Side-chain variants of an antibody Fv against PqqD

The binder covers a mostly helical surface of bacterial coenzyme PQQ synthesis protein D (PqqD), together with residues near both ends of the target chain. The binder is an antibody Fv, varied here one swap at a time. All effects on binding are estimated from computed structures, and none has been tested experimentally.

Target sequence: MKKQSNFLDLVFDKNEKYRSETDSQGGVTIFVENKGFFNTIMQKFFKKPRFSQVHLEEFGSFIWPLIDGERNVQQIGIKVKEHFGDKAEPLYPRLVQYLKMLSGYSFVILKK

Starting Fv: VH: QVQLQESGPGLVKPSETLSLTCTVSGFSVSSHWWHWVRQAPGKGLEWLGVILSNGVKFYNTPFTSRLTISVDTSKNQFSLKLSSVTAADTAVYYCAREYFYAFDHWGQGTLVTVSS VL: EIVLTQSPDFQSVTPKEKVTITCRASQSVNDVLHWYQQKPDQSPKLLIKHASELASGIPSRFSGSGSGTDFTLTINSLEAEDAATYYCQQDLFGSATFGQGTKLEIK

The predicted pose of the binder on its target:
């Protein structure tokens, strides 16, 4: 019989297309390049920065370093529960939804 | 724009393998999640499975022993094989793209009849 | 497996009236629940995503609400073109399921 995959068994990694930084309080920012002809003109004449900033809230900032190409979703969830306790509930529905959102924006990619 | 088109034989004999291909245009099959859904005449929608561009698959439990979904990135296609078919497998088969959880683009559907 | 149960199975309605269709999930799906419209001999069309967000190009008379296990699709001031079968769907954990469908007819 073929083994059926489960989303909790998936392994994600950060997409290296996007640079990220962690501040002194643990907040994570993802930098997204502003591209295209209009953005080039805005950078030249209006001092618009080359990169947009996507700031992750507390939940996302905690899980971001755990997305390492090695941990599966279930293993990330164990760390999330250890850190947030009951505030993490419902744990796996929230975690799965968040990872699918990051994947939809291409901030993370599937490894396996 | 993104377009999906199912193709394959419309008639399959019992006990043989149903084989369909979905050709994707306007977008790369390597970037998203690609689903097969079917609908028996007069019945509701039934999800069959999904494939990601990296080969990871989720199958609906009743089909895990008979279903194979595959992707061909060079032709920008993904495919369905359903073995050991019976009359109960007669349905319209749809391919669909998942984008941010929802199936935002569907093929037009193709009827496959399982009959002697 | 997450089972989605819609109510009603069938409804005959008068134009301009408000229509409510419900979907109940056998376990929580958060807000990862979507609604599709299917007209005869056509492919399904995405109406509502994430319980309450209208898909592109969908008229504002359609709305969705709910989270967890109980969800509602509402059509304010029904139009004749809204005669169709409506399905709810979830795929939170990678395995999608559909409700059995609700057929709307216009009197």

Binder residues carry the prefix H: for the heavy chain or L: for the light chain, and target residues have no prefix. Numbering is sequential along each chain and follows no antibody scheme.

In the starting design, the light chain meets the helical stretch from Tyr92 to Lys100, and H:Glu98 and L:Asp91 both form salt bridges with Lys100. CDR-H3 continues along the target to Tyr105, while CDR-H2 lies against the segment from Gln4 to Leu10 and against Leu110.

With L:L92D in CDR-L3, predicted affinity falls relative to the starting design. L:Leu92 rests against Pro93 and Gln97, whereas the aspartate variant cannot be placed reliably on the target. A short, charged side chain is probably a poor substitute for this nonpolar packing, and leucine stays.

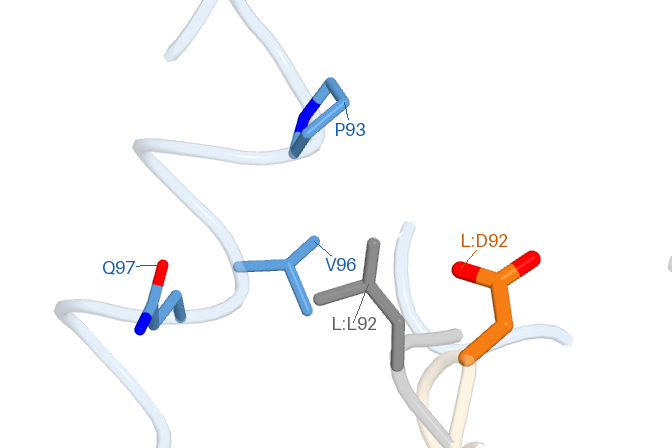
L:L92D is overlaid on the earlier design's pose, with the old side chain in gray, the new one in orange, and target residues Pro93, Val96 and Gln97 in blue. Each close-up shows one of several predicted models, with close polar atoms joined by dashes; the text counts only contacts that most of the models share.

H:W33L in CDR-H1 also underperforms the starting design in silico. The tryptophan lies against both Phe7 and Lys100, and with leucine the binding arrangement is uncertain. Leucine keeps the hydrophobic character but may be too small to span the surface that the broad indole ring covers.

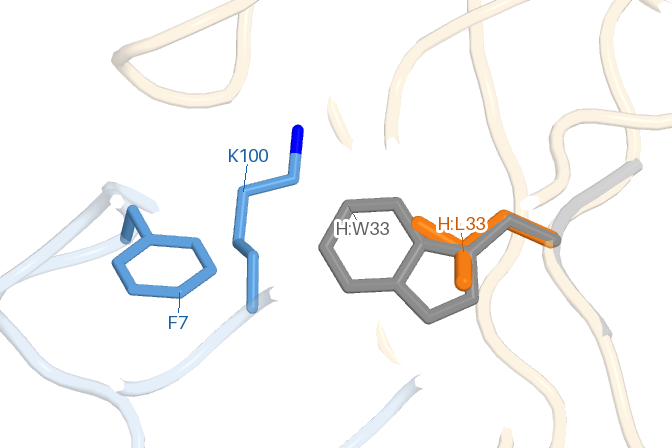
H:W33L is overlaid on the earlier design's pose beside target residues Phe7 and Lys100.

L:N30L in CDR-L1 gives a large predicted gain. The asparagine forms a hydrogen bond with Gln97; leucine gives that up and instead packs against Pro93, Arg94 and Gln97. The proline ring and the methylene groups of arginine and glutamine offer nonpolar surface, which likely rewards a hydrophobic partner more than an exposed hydrogen bond competing with water. This becomes the best design so far, and the swap is carried forward.

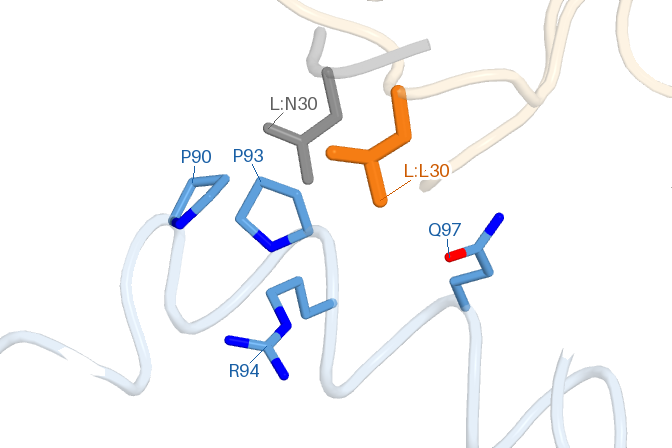
L:N30L is shown with target residues Pro90, Pro93, Arg94 and Gln97.

On this new background, H:F100D in CDR-H3 makes the modelled interaction much weaker. The phenylalanine covers Met101, Gly104 and Tyr105, and no dependable complex emerges with aspartate. Because glycine has no side chain, a flat ring can lie close to the helix there, a role that a small carboxylate is unlikely to fill.

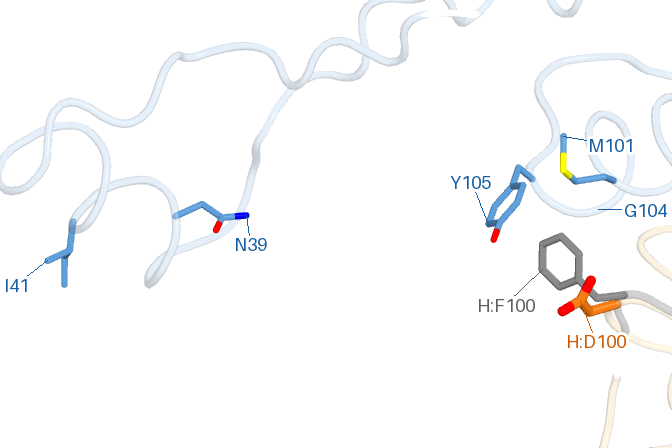
H:F100D is shown with target residues Asn39, Ile41, Met101, Gly104 and Tyr105.

L:E53N in CDR-L2 leaves predicted affinity about the same. The glutamate only grazes Thr40 and Ile41, and the asparagine makes no lasting contact. The negative charge seems to contribute little at this edge of the interface, and the swap is not kept.

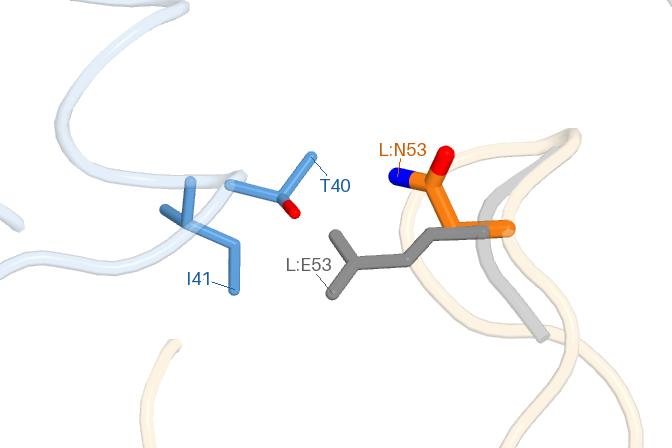
L:E53N is shown with target residues Thr40 and Ile41.

The predicted effect of H:F100Y is strongly negative. Tyrosine adds only a hydroxyl to the ring that sits on Met101, Gly104 and Tyr105, yet the variant has no well-defined placement. Since aspartate also fares badly, the site may not tolerate a polar group, although crowding by the hydroxyl is possible too.

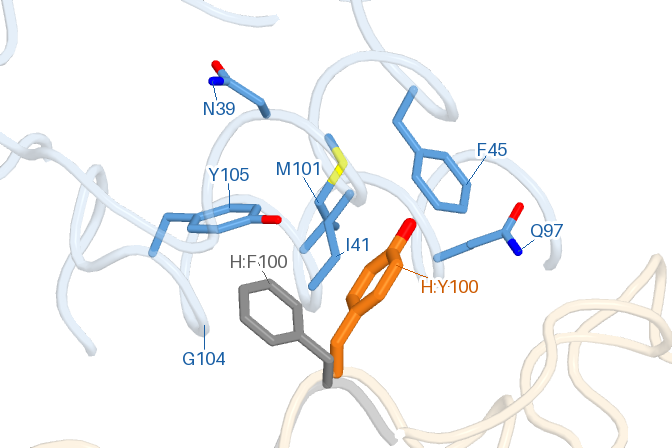
H:F100Y is shown with target residues including Ile41, Phe45, Met101, Gly104 and Tyr105.

L:L92I underperforms the best design so far in silico. Leucine touches both Pro93 and Gln97, while isoleucine retains only Pro93. The two have the same volume, but isoleucine branches closer to the backbone, which suggests that shape matters here as well as hydrophobicity.

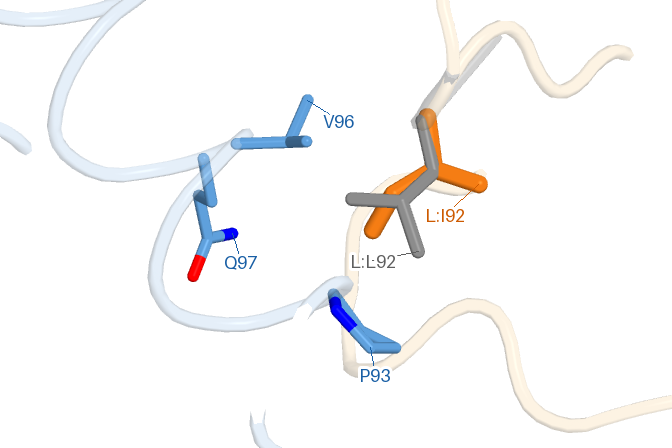
L:L92I is shown with target residues Pro93, Val96 and Gln97.

With L:L30F, predicted affinity falls sharply. The leucine fits against Pro93, Arg94 and Gln97, but the phenylalanine variant yields no trustworthy arrangement. Nonpolar character alone appears insufficient, perhaps because a larger, rigid ring cannot settle into the same space.

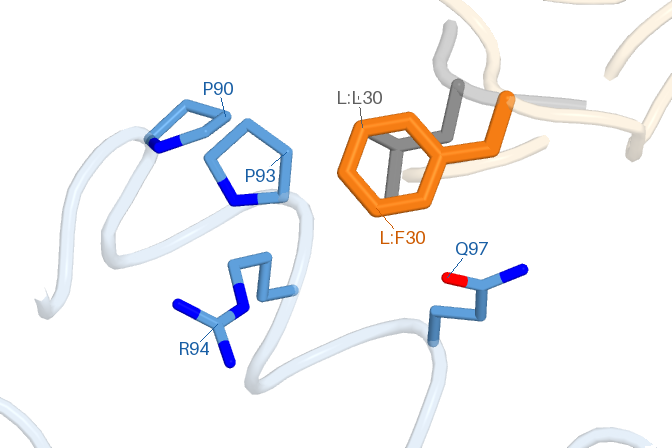
L:L30F is shown with target residues Pro90, Pro93, Arg94 and Gln97.

H:N54Y in CDR-H2 brings a large predicted loss. In the best design so far, the asparagine touches Leu110 and hydrogen-bonds to the backbone of Lys111; tyrosine keeps only the Leu110 contact. Elsewhere in the loop, H:Val56 picks up Leu110 and H:Lys57 gains a backbone-to-backbone hydrogen bond with Ser5, while H:Leu52 loses Leu10. The bulky ring seems to shift the loop, and the new contacts apparently do not make up for those lost.

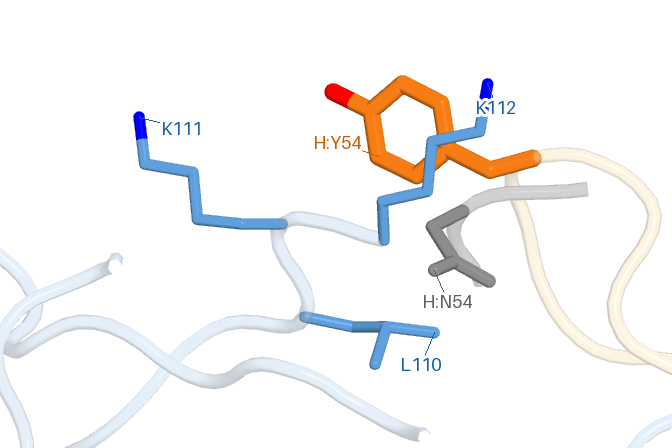
H:N54Y is shown with target residues Leu110, Lys111 and Lys112.

The modelled interaction gets far weaker with L:L92K. Leucine's packing against Pro93 and Gln97 gives way to a complex whose geometry is unresolved. Both a negative and a positive side chain do poorly at this position, which points to a need for nonpolar contact.

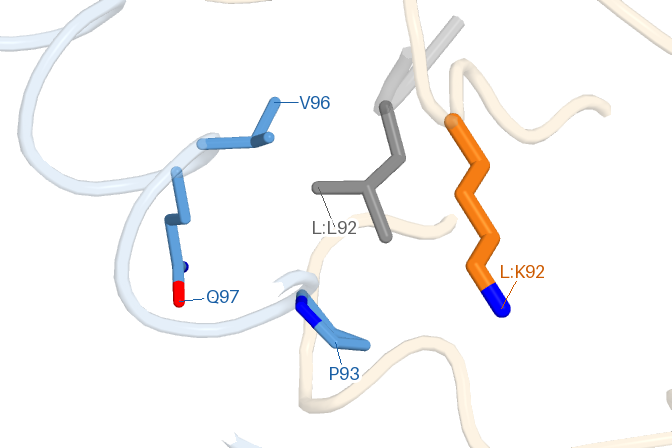
L:L92K is shown with target residues Pro93, Val96 and Gln97.

H:N54F underperforms in silico by a wide margin. A phenylalanine side chain cannot reproduce the asparagine's hydrogen bond to the Lys111 backbone, and the model is too uncertain to show whether Leu110 is still touched. Together with the tyrosine result, this suggests that an aromatic ring is unsuitable here with or without a hydroxyl.

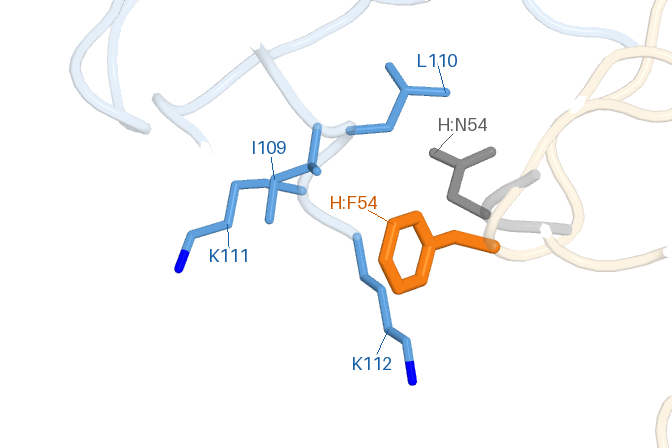
H:N54F is shown with target residues Ile109, Leu110, Lys111 and Lys112.

For L:F93H in CDR-L3, the predicted loss is large. Phenylalanine contacts Tyr92, Pro93 and Val96, whereas histidine reaches only Pro93. The smaller, more polar ring probably leaves much of this hydrophobic patch uncovered.

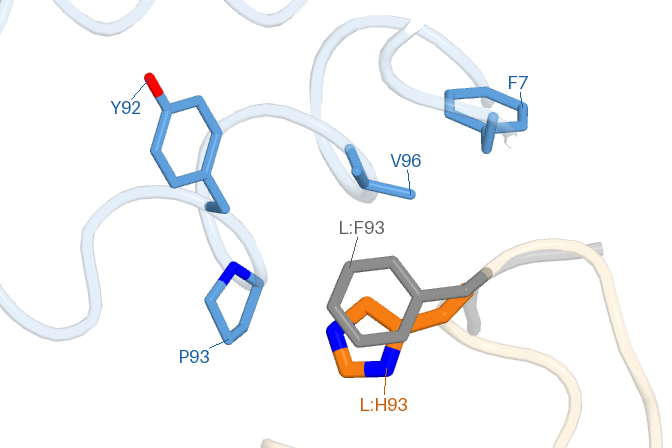
L:F93H is shown with target residues Phe7, Tyr92, Pro93 and Val96.

L:E53D has an essentially neutral predicted effect. Aspartate preserves the charge on a shorter side chain and has no stable contact in place of the glutamate's faint one with Thr40 and Ile41. As with asparagine, the position appears to matter little, and glutamate stays.

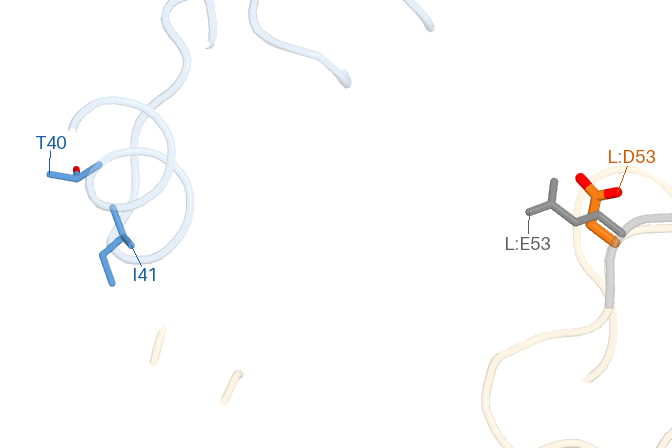
L:E53D is shown with target residues Thr40 and Ile41.

Predicted affinity falls steeply with H:W33K. In the best design so far, the tryptophan touches Phe7, Lys100 and Leu110, joining parts of the target that are distant in sequence. The lysine variant cannot be positioned with confidence. It lacks the broad ring and would bring a positive charge near Lys100, either of which could account for the result.

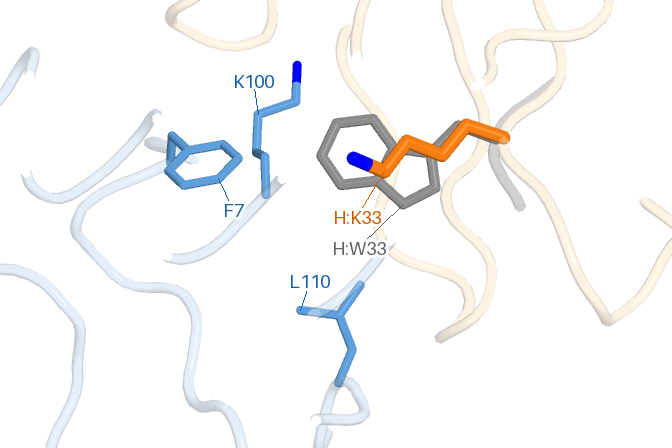
H:W33K is overlaid on the earlier design's pose beside target residues Phe7, Lys100 and Leu110.

H:Y101F in CDR-H3 makes the modelled interaction stronger. The tyrosine hydrogen-bonds to the backbone of Gln97 and lies against Gln97 and Lys100. Phenylalanine loses the bond, keeps both packing contacts and adds one with Met101. Without a hydroxyl to accommodate, the ring may sit more snugly on the helix. The swap joins L:N30L in the best design so far.

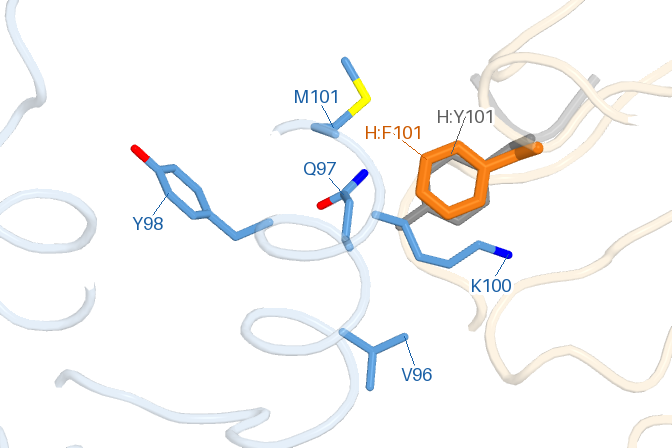
H:Y101F is shown with target residues Val96, Gln97, Tyr98, Lys100 and Met101.

Against that design, the predicted effect of H:N54L is negative. Leucine packs against Lys111 in place of the asparagine's Leu110 contact and its hydrogen bond to the Lys111 backbone. H:Val56 moves from Leu10 to Leu110, H:Leu52 loses Leu10, and H:Phe58 loses Phe7. Even a replacement close to asparagine in size thus disturbs the loop, suggesting that the polar amide helps hold CDR-H2 in position.

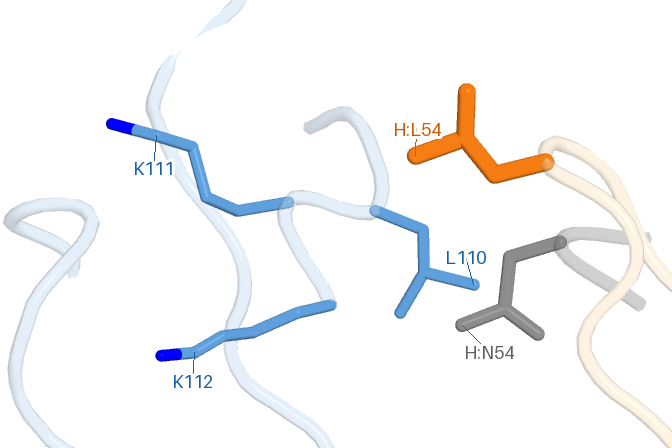
H:N54L is shown with target residues Leu110, Lys111 and Lys112.

With H:K57P in CDR-H2, predicted affinity rises. The lysine merely brushes Lys3 and Gln4, whereas the proline's backbone forms a hydrogen bond with Ser5, although H:Val56 loses its packing against Leu10. Proline may stiffen the loop in a favorable shape, and removing a positive charge near Lys3 could also help. A Ser5 bond also appears with H:N54Y, so it does not by itself ensure a predicted gain. The proline is carried forward in the best design so far.

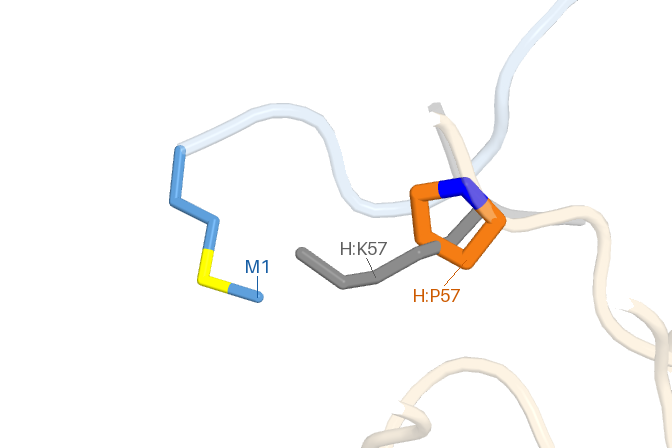
H:K57P is shown with target residue Met1.

H:V56T leaves the modelled interaction practically unchanged. Valine and threonine have similar shapes, and each makes only glancing contact with Ser5 and Leu10. The added hydroxyl seems to have little to gain or lose, and valine is retained.

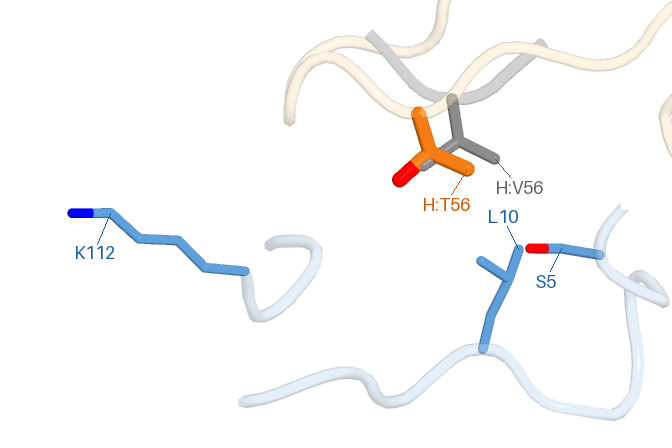
H:V56T is shown with target residues Ser5, Leu10 and Lys112.

The best design overall is L:N30L + H:Y101F + H:K57P. It far outperforms the starting design in silico, and its interface is predicted with confidence.

Final Fv: VH: QVQLQESGPGLVKPSETLSLTCTVSGFSVSSHWWHWVRQAPGKGLEWLGVILSNGVPFYNTPFTSRLTISVDTSKNQFSLKLSSVTAADTAVYYCAREYFFAFDHWGQGTLVTVSS VL: EIVLTQSPDFQSVTPKEKVTITCRASQSVLDVLHWYQQKPDQSPKLLIKHASELASGIPSRFSGSGSGTDFTLTINSLEAEDAATYYCQQDLFGSATFGQGTKLEIK

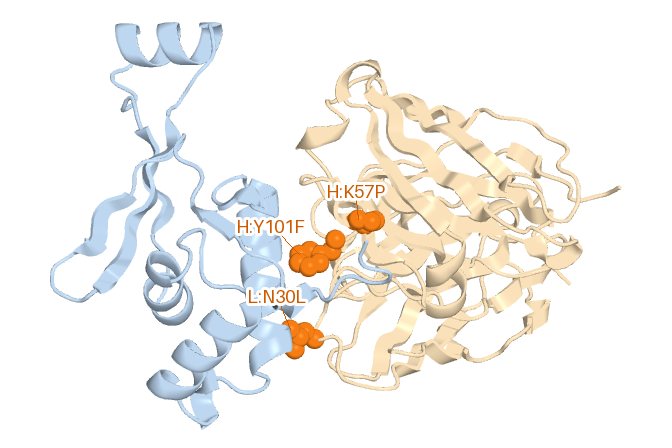
The whole final complex is shown with the target in pale blue, the binder in pale orange, and the side chains that differ from the start as orange spheres.

Along the helical face of PqqD, the predictions favor nonpolar side chains of closely matched shape. Leucines at L:30 and L:92 suit the surface around Pro93 and Gln97, and phenylalanine at L:93 covers Tyr92, Pro93 and Val96. Phenylalanine is preferred to tyrosine at both H:100 and H:101, around Met101, and tryptophan at H:33 spans Phe7, Lys100 and Leu110. Polar contacts accompany this packing, including the H:Glu98 salt bridge to Lys100 and the L:Asp31 hydrogen bond to Gln97, though no swap tests them or the packing of H:Phe58.

In CDR-H2, the predictions favor a small polar asparagine at H:54 and a proline at H:57, while the peripheral L:53 and H:56 accept the similar side chains tried without benefit. They argue against charges at H:33, H:100 and L:92, aromatic or aliphatic replacements at H:54, and a bulky ring at L:30. Smaller side chains at H:33 or L:93 and altered branching at L:92 are also expected to weaken binding.